# Substitutions in a minibinder against ORF5 from Enterobacterales

Target, ORF5: MACIDPTQLNKLRNLLDELSDTQATNAIYFSWGNTHQQIADMRNVTPVSVRKSLEEARKKMGLNSLDSLRSVVTTRVQVHIWLACSQLSMSCLQNQ

Starting binder: SLAYLVQAYRQILESIEEIIDEAGAQAGDDGGDDDLRDIRRNIKREIEDAQELVEEIDFEDPSENYAKVLTAILDILEEAVEYLEKLAAANN

Computed backbone of the complex, before any changes:
């Protein structure tokens, strides 16, 4: 089972604010390369439920495929991390 | 793809390390404060551990390794921010 801290998972869900908490969680796990079955096992739900959730997430985000959903989620997380690094760098420059 | 993500995480960790090293050096070995030097040293150890996790993403459970790496990066970022804040306070 993925062991991300609940606080950090909530921060990641906030990057996908057009989605419900359930949809965002499934989309994040999906972006890590998990199959629908693996997500279902991790969350103790059915794979059909996961597939429906991911399709609704895709529709809410206006995307034409689940591969696009995976890419958008990954990109938002990467951009968030890079912005945090930029803020850290800006803090360092203030000490000059 | 997996290779792209691994490279991105590697670059992020290297960037954080460079930032805290530069900050410590500009403050004159963390302002001469042994506690601040210990904090920076601990962050660097966490960065090295996270870099090892990044290189292992493919081996056992890729999903769990992604979760561990992402958690480590987010924790390191928070600690680095706190370190820089403490360093700035000590220099004023």

All structures and binding outcomes here came from prediction, and none was measured.

## The contact face of helix 3

In the computational screen, the first trial, Ser63Asp, Asp75Glu and Ala80Glu in the binder, was predicted to weaken binding greatly. Ser63 had hydrogen-bonded to target Asn34 and Asp75 to target Gln8, while Ala80 lay against target Leu88. The variant had no reliable pose. A charge beside that leucine may have been costly, but the substitutions were not separated. The starting design remained the template, the best design so far and the basis for the next trial.

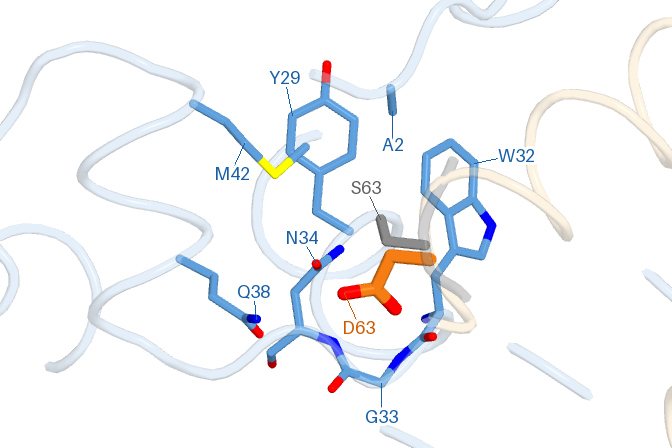
Ser63Asp laid onto the earlier pose near target Trp32, Gly33 and Asn34, with the old side chain gray, the new one orange and target residues blue. Throughout, dashed lines are the polar contacts of just the one model drawn; some don't hold up in repeat predictions, and the text doesn't count them.

The Leu77Ser variant of trial 2 was severely impaired in predicted binding and was dropped. Leu77, in helix 3, had packed against target Ala84, and with serine no convincing complex formed. A small hydroxyl-bearing side chain probably could not replace leucine's nonpolar bulk.

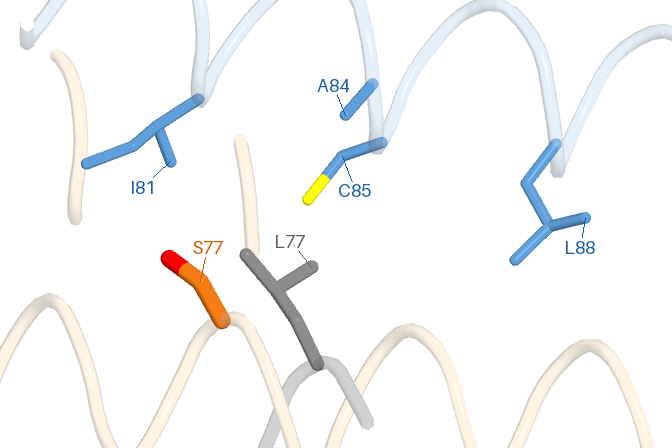
Leu77Ser beside target Ile81, Ala84, Cys85 and Leu88.

Modelled binding deteriorated sharply after Tyr66Lys and Leu74Tyr in trial 3, so neither was kept. Tyr66 had rested on target Trp32 and Leu74 on target Gln8. The pair exchanged an aromatic ring for a charge at one site and added bulk at the other, and either could have left the binder's placement uncertain.

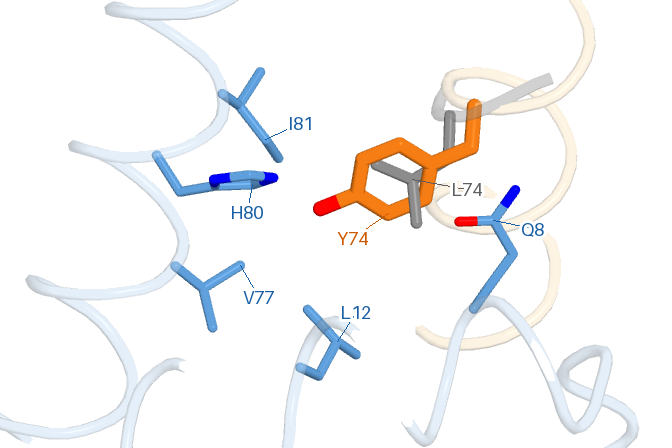
Leu74Tyr laid onto the earlier pose among target Gln8, Leu12, His80 and Ile81.

Relative to the template, Leu74Ile alone in trial 4 made the predicted interaction far weaker, and leucine stayed. Leu74 had contacted target Gln8, whereas the isomer yielded no dependable pose. Isoleucine is just as hydrophobic but branches nearer the backbone, which suggested that shape mattered here.

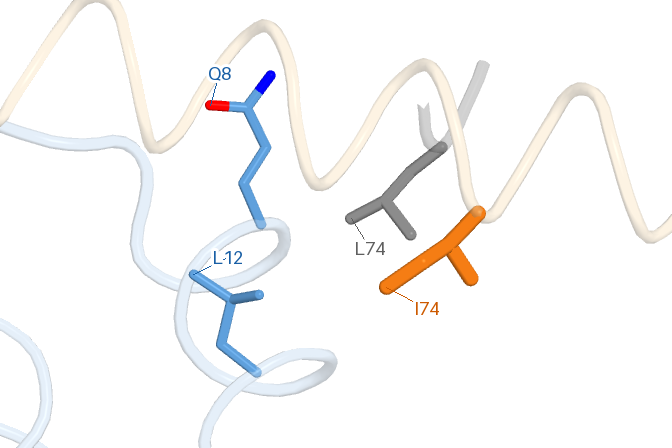
Leu74Ile next to target Gln8 and Leu12.

## Around target Leu88 and Trp32

Trial 5 modified the binder through Ile12Thr and Leu84Val, and its predicted affinity rose. In helix 1, Thr12 kept isoleucine's contact with target Ile81. In helix 3, Val84 touched target Leu88, Ser91 and Cys92 as leucine had. Binder Gln26 gained a hydrogen bond to target Gln96. The smaller side chains may have let the helices settle better, though neither could be credited alone. Both entered the template.

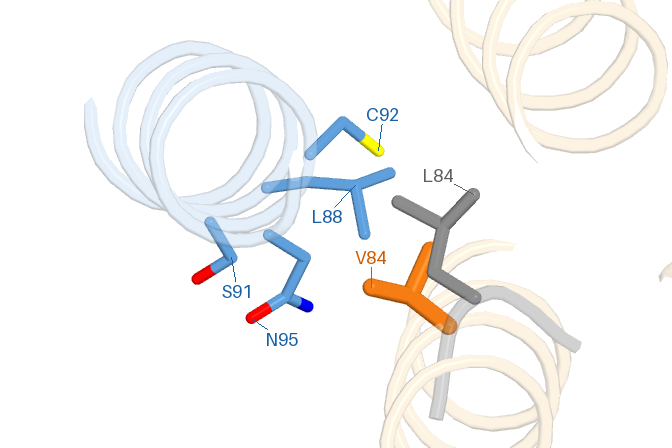
Leu84Val facing target Leu88, Ser91, Cys92 and Asn95.

The screen predicted much weaker binding for Leu5Asp, Ile19Arg and Tyr66Arg in trial 6. Leu5 had packed against target Thr74 and Gln78, Ile19 against target Leu88 and Ser89, and Tyr66 against target Trp32. All became charged, and no trustworthy pose emerged. The cost of burying charges was a plausible cause, and the set was discarded.

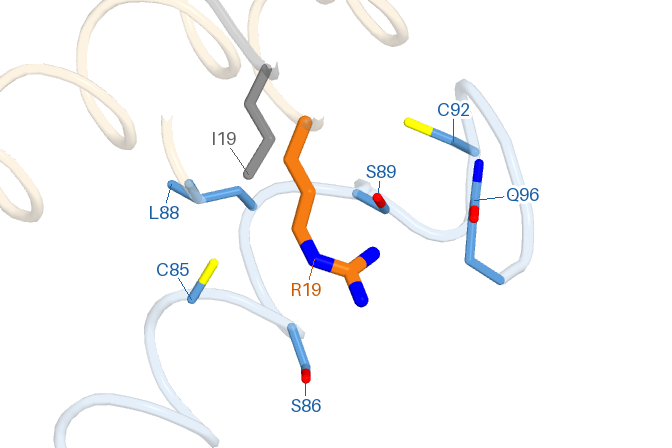
Ile19Arg near target Cys85, Leu88, Ser89 and Cys92.

In predicted binding, the Glu64Asp and Leu77Val variant of trial 7 was heavily impaired, leaving the template as it was. Glu64 had touched target Met1, and Leu77 had covered target Ala84 and Cys85. Both substitutions preserved chemical character while shortening the side chain, so lost reach may explain why the binder could no longer be placed reliably.

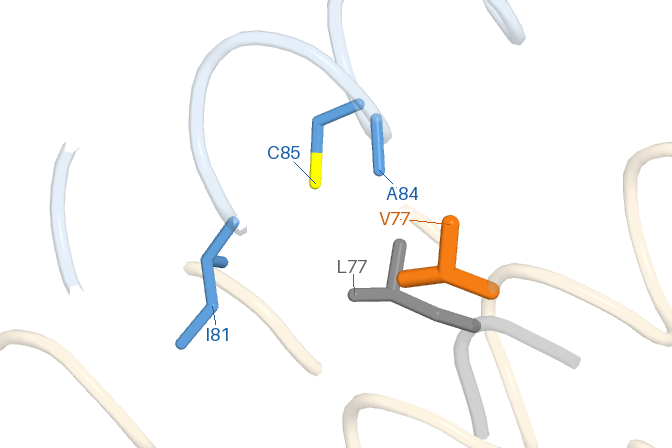
Leu77Val opposite target Ile81, Ala84 and Cys85.

Computed binding fell away steeply after Ile19Leu, Leu70Lys and Asp75Leu in trial 8, and none was retained. Ile19 had met target Leu88 and Ser89, Leu70 had sat among target Leu12, Trp32 and Val77, and Asp75 had hydrogen-bonded to target Gln8. No credible complex was found. Lysine in a hydrophobic patch was one likely liability, and the inability of Leu75 to make that side-chain bond was another.

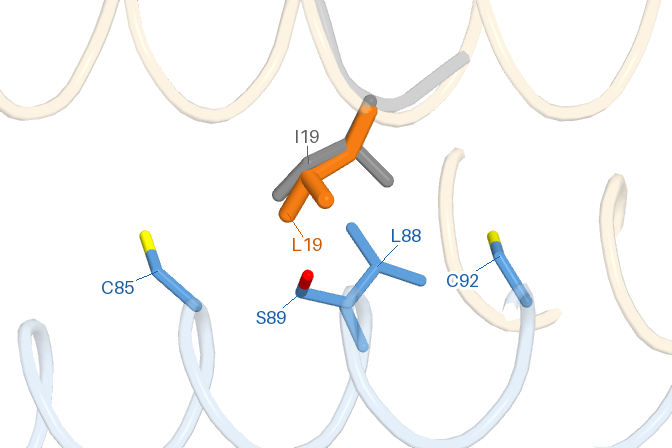
Ile19Leu laid onto the earlier pose by target Cys85, Leu88, Ser89 and Cys92.

Compared with the template, Leu70Thr in trial 9 made the predicted interaction stronger, and it was carried forward. Threonine only grazed target Leu12, Trp32 and Val77, where leucine had packed. Meanwhile, binder Tyr9 gained a hydrogen bond to target Gln78 and a contact with target Ile81. A smaller, uncharged residue may have allowed helix 1 a better fit, since the local contacts did not explain the gain.

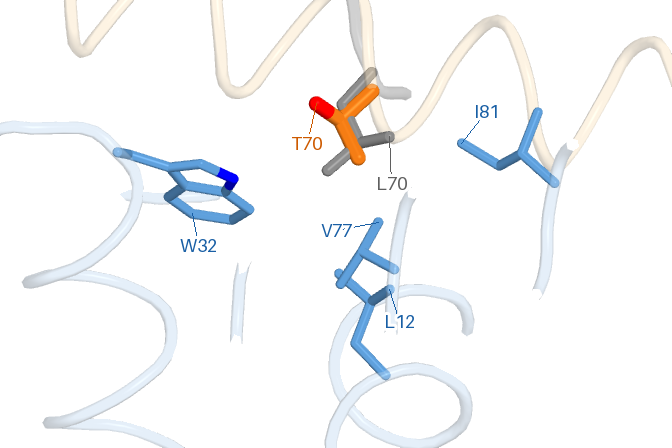
Leu70Thr amid target Leu12, Trp32, Val77 and Ile81.

With Val81Gln in trial 10, the binder's expected affinity increased, giving a new template. Valine had scarcely reached target Leu88. Glutamine lay against it and hydrogen-bonded to target Ser91, so its longer chain and amide tip apparently suited this mixed surface. Binder Ser63 gained packing against target Asn34, and the Val84 backbone bonded to target Asn95, although Tyr9 lost target Ile81 and Thr71 lost target Gln8.

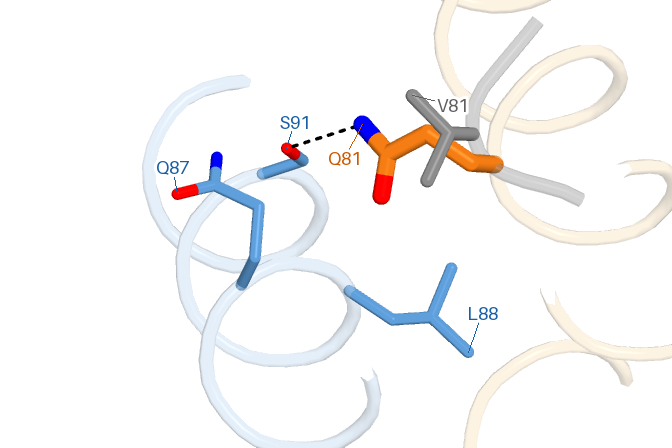
Val81Gln alongside target Gln87, Leu88 and Ser91.

## From target Gln8 to the target's C-terminal end

In the screen, Gln26Val and Leu77Lys in trial 11 were predicted to weaken binding drastically and were set aside. Gln26 had touched and hydrogen-bonded to target Gln96, and Leu77 had spanned target Ile81, Ala84 and Cys85. The variant lacked a well-defined pose. Valine removed the amide, while lysine brought charge to a largely nonpolar site, which may have been the more serious mismatch.

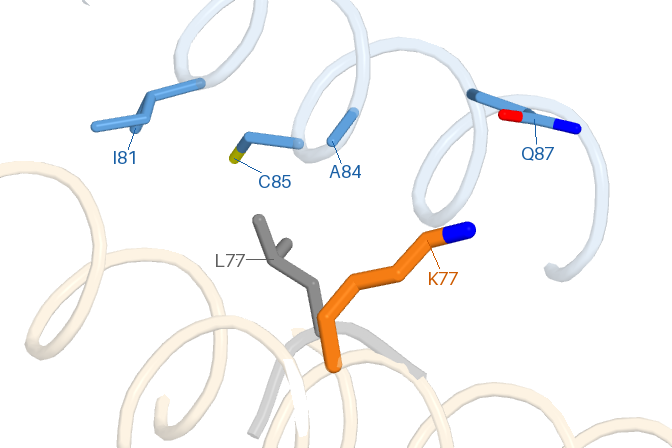
Leu77Lys against target Ile81, Ala84, Cys85 and Gln87.

The variant of trial 12, with Ala8Gly, Ala67Ser and Leu74Ile, was impaired in modelled binding and was not adopted. Gly8 lost alanine's faint contact with target Gln78, while Ser67 kept target Trp32 and added target Ile4. Ile74 packed against target His80 and Ile81 instead of Gln8 and Leu12. Binder Tyr9 and Thr71 regained the contacts lost in trial 10. The shift at position 74 was a suspect, given trial 4, though glycine could also have loosened helix 1.

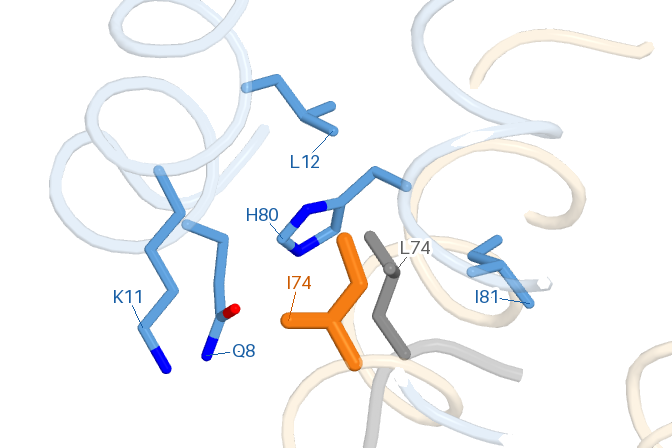
Leu74Ile between target Gln8, Leu12, His80 and Ile81.

Predicted binding remained comparable after Asp75Asn in trial 13, so the template kept aspartate. Both residues hydrogen-bonded to target Gln8, suggesting that the charge was dispensable. Elsewhere, binder Thr71 gained packing against target Gln8 and Tyr9 lost packing against target Gln78.

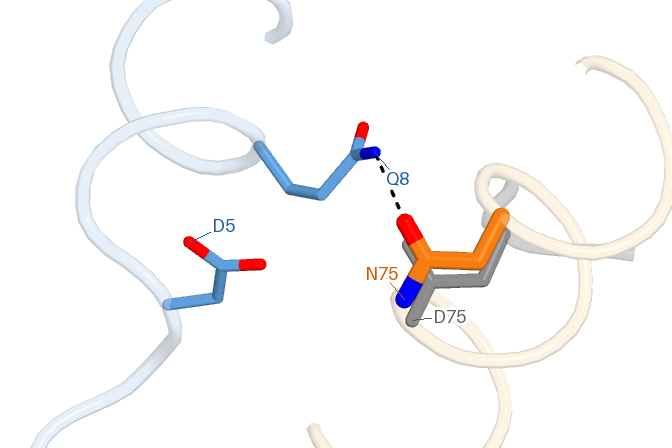
Asp75Asn close to target Asp5 and Gln8.

Against the template, Leu5Gln, Ser63Pro and Ala88His in trial 14 strengthened the computed interaction, and all were kept. Gln5 held target Thr74 but let go of target Gln78. Pro63 still packed against target Gly33 and Asn34, without serine's hydrogen bond. His88 packed against and hydrogen-bonded to target Asn95, which alanine had only brushed. Binder Thr12 and Thr70 gained contact with target Ile81 and Trp32 respectively, while Tyr9 lost target Gln78 and Gln26 lost target Gln96. Histidine's reach offered a plausible explanation, but it was not tested alone.

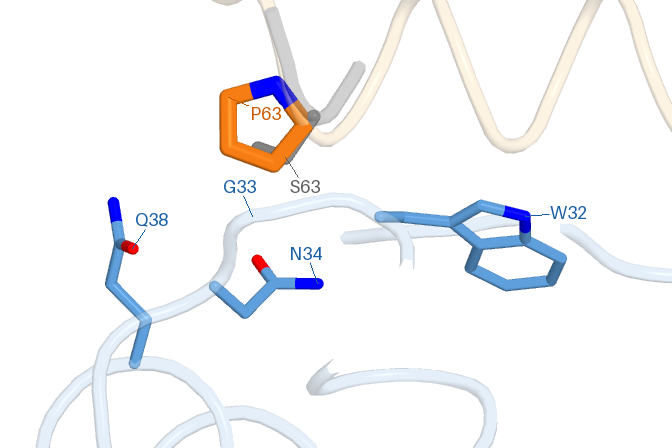
Ser63Pro by target Trp32, Gly33 and Asn34.

Trial 15 introduced Glu22Leu, Gln26Arg and Leu74Ile, and predicted affinity fell, so the template stood. Position 22 had no stable target contact before or after. Arg26 skimmed target Cys92, Leu93 and Gln96, where glutamine no longer held on. Ile74 touched target Gln8, Leu12, His80 and Ile81 only lightly, in place of leucine's packing against the first two. Binder Thr12, Thr70 and Val84 also lost contacts, consistent with a looser fit overall.

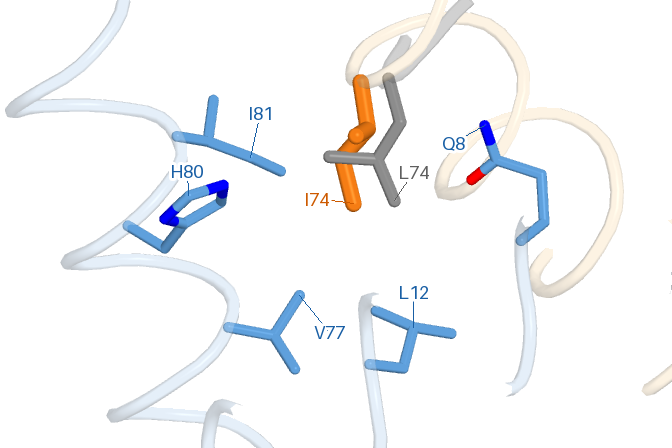
Leu74Ile surrounded by target Gln8, Leu12, Val77, His80 and Ile81.

## Around target Trp32 and Cys85

The screen predicted that Ser15Asp, Ala67Leu and Ala80Gly in trial 16 would weaken binding greatly, and they were rejected. Position 15 stayed marginally in touch with target Cys85. Leu67 reached target Ile4 and Tyr29 as well as Trp32, and binder Ala23 gained target Cys92. However, Gly80 gave up most of alanine's contact with target Leu88, and binder Val84 lost its packing there too. Uncovering that leucine, or wedging helix 3 outward with Leu67, may have outweighed the additions.

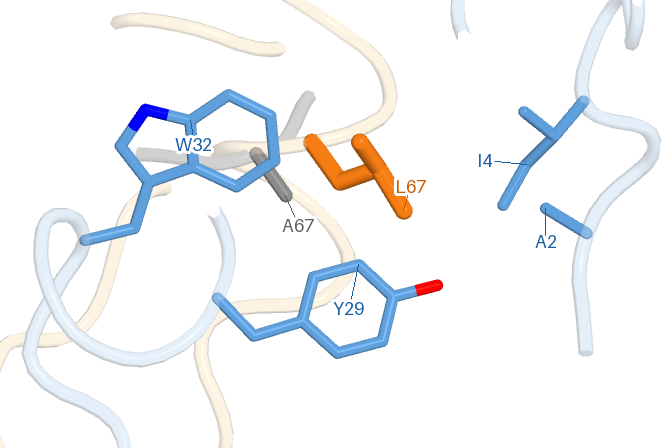
Ala67Leu near target Ile4, Tyr29 and Trp32.

The Ile19His and Leu77Tyr variant of trial 17 was badly impaired in computed binding and went no further. Ile19 had packed against target Leu88 and Ser89, and Leu77 against target Ile81, Ala84 and Cys85. No secure pose remained, perhaps because rigid, partly polar rings fitted poorly where aliphatic side chains had been.

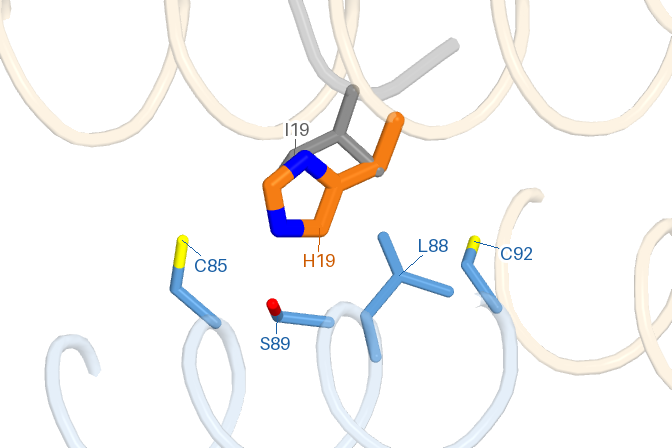
Ile19His facing target Cys85, Leu88, Ser89 and Cys92.

Expected binding deteriorated greatly after Gln5Phe, Ala8Gln and Leu74Ser in trial 18, and the template was unchanged. Binder Gln5 had contacted target Thr74, Ala8 had grazed target Gln78, and Leu74 had packed against target Gln8 and Leu12. The variant could not be placed with confidence. Serine probably left a gap, though added bulk on helix 1 could also have interfered.

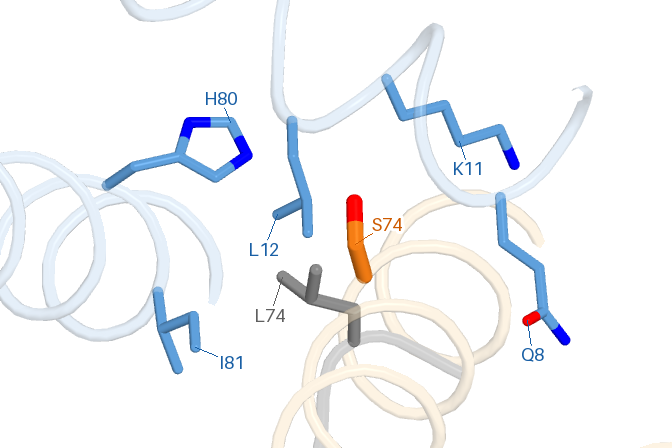
Leu74Ser among target Gln8, Lys11, Leu12, His80 and Ile81.

Relative to the template, Gln26Arg, Tyr66Leu and Thr71Ile in trial 19 made the predicted interaction stronger, and all were adopted. Arg26 again made only glancing contact with target Cys92, Leu93 and Gln96. Leu66 took over tyrosine's place on target Trp32, and Ile71 kept threonine's contact with target Gln8 while losing target Ile4. Binder Tyr9 regained target Ile81. More hydrophobic packing at positions 66 and 71 may have helped, but the contacts did not single out a cause.

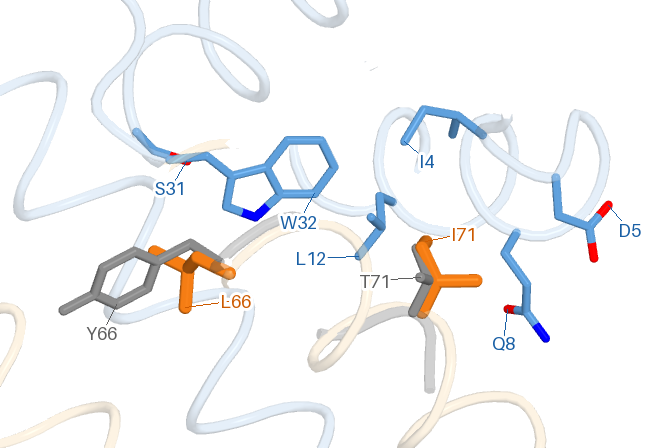
Thr71Ile and Tyr66Leu with target Ile4, Gln8, Leu12 and Trp32.

## The interface as a whole

The design from trial 19 was the best overall, with a confidently modelled interface and far better predicted binding than the start. It carried Leu5Gln, Ile12Thr, Gln26Arg, Ser63Pro, Tyr66Leu, Leu70Thr, Thr71Ile, Val81Gln, Leu84Val and Ala88His.

Final binder: SLAYQVQAYRQTLESIEEIIDEAGARAGDDGGDDDLRDIRRNIKREIEDAQELVEEIDFEDPPENLAKVTIAILDILEEAQEYVEKLHAANN

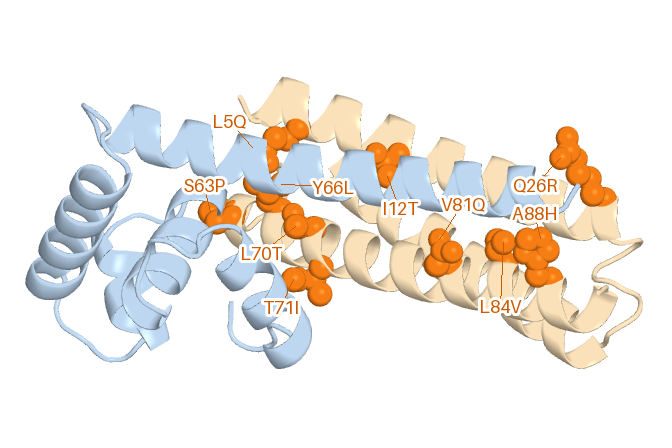
The final complex, with the target pale blue, the binder pale orange and side chains that differ from the start as orange spheres.

The predictions favored a binder whose helix 3 carried most of the interface, centered on Leu74 against target Gln8, Leu12 and Ile81, and Leu77 against target Ile81, Ala84 and Cys85. Every variant that replaced either leucine fared worse, although only Leu74Ile and Leu77Ser were tested alone. Binder Ile19 and Ala80 covered target Leu88 and also seemed worth keeping, on the evidence of combined substitutions only.

Around target Trp32, the predictions favored uncharged side chains of modest size: Leu66, Ala67 and Thr70, with Pro63 on the adjoining target loop. Threonine outperformed leucine at position 70, so more hydrophobic bulk was not always better.

Toward the edges, they favored polar groups that reached a partner, most clearly binder Gln81 with target Ser91, and possibly His88 with target Asn95. Aspartate or asparagine at position 75 served target Gln8 about equally. Binder Glu78, never varied, hydrogen-bonded to target Gln8 and formed a salt bridge with target Lys11.

The changes to avoid, by these predictions, were reshaping or shrinking the two central leucines and, less certainly because they came in combinations, placing charges at positions 19, 66, 70, 77 or 80, or glycine in the contacting helices.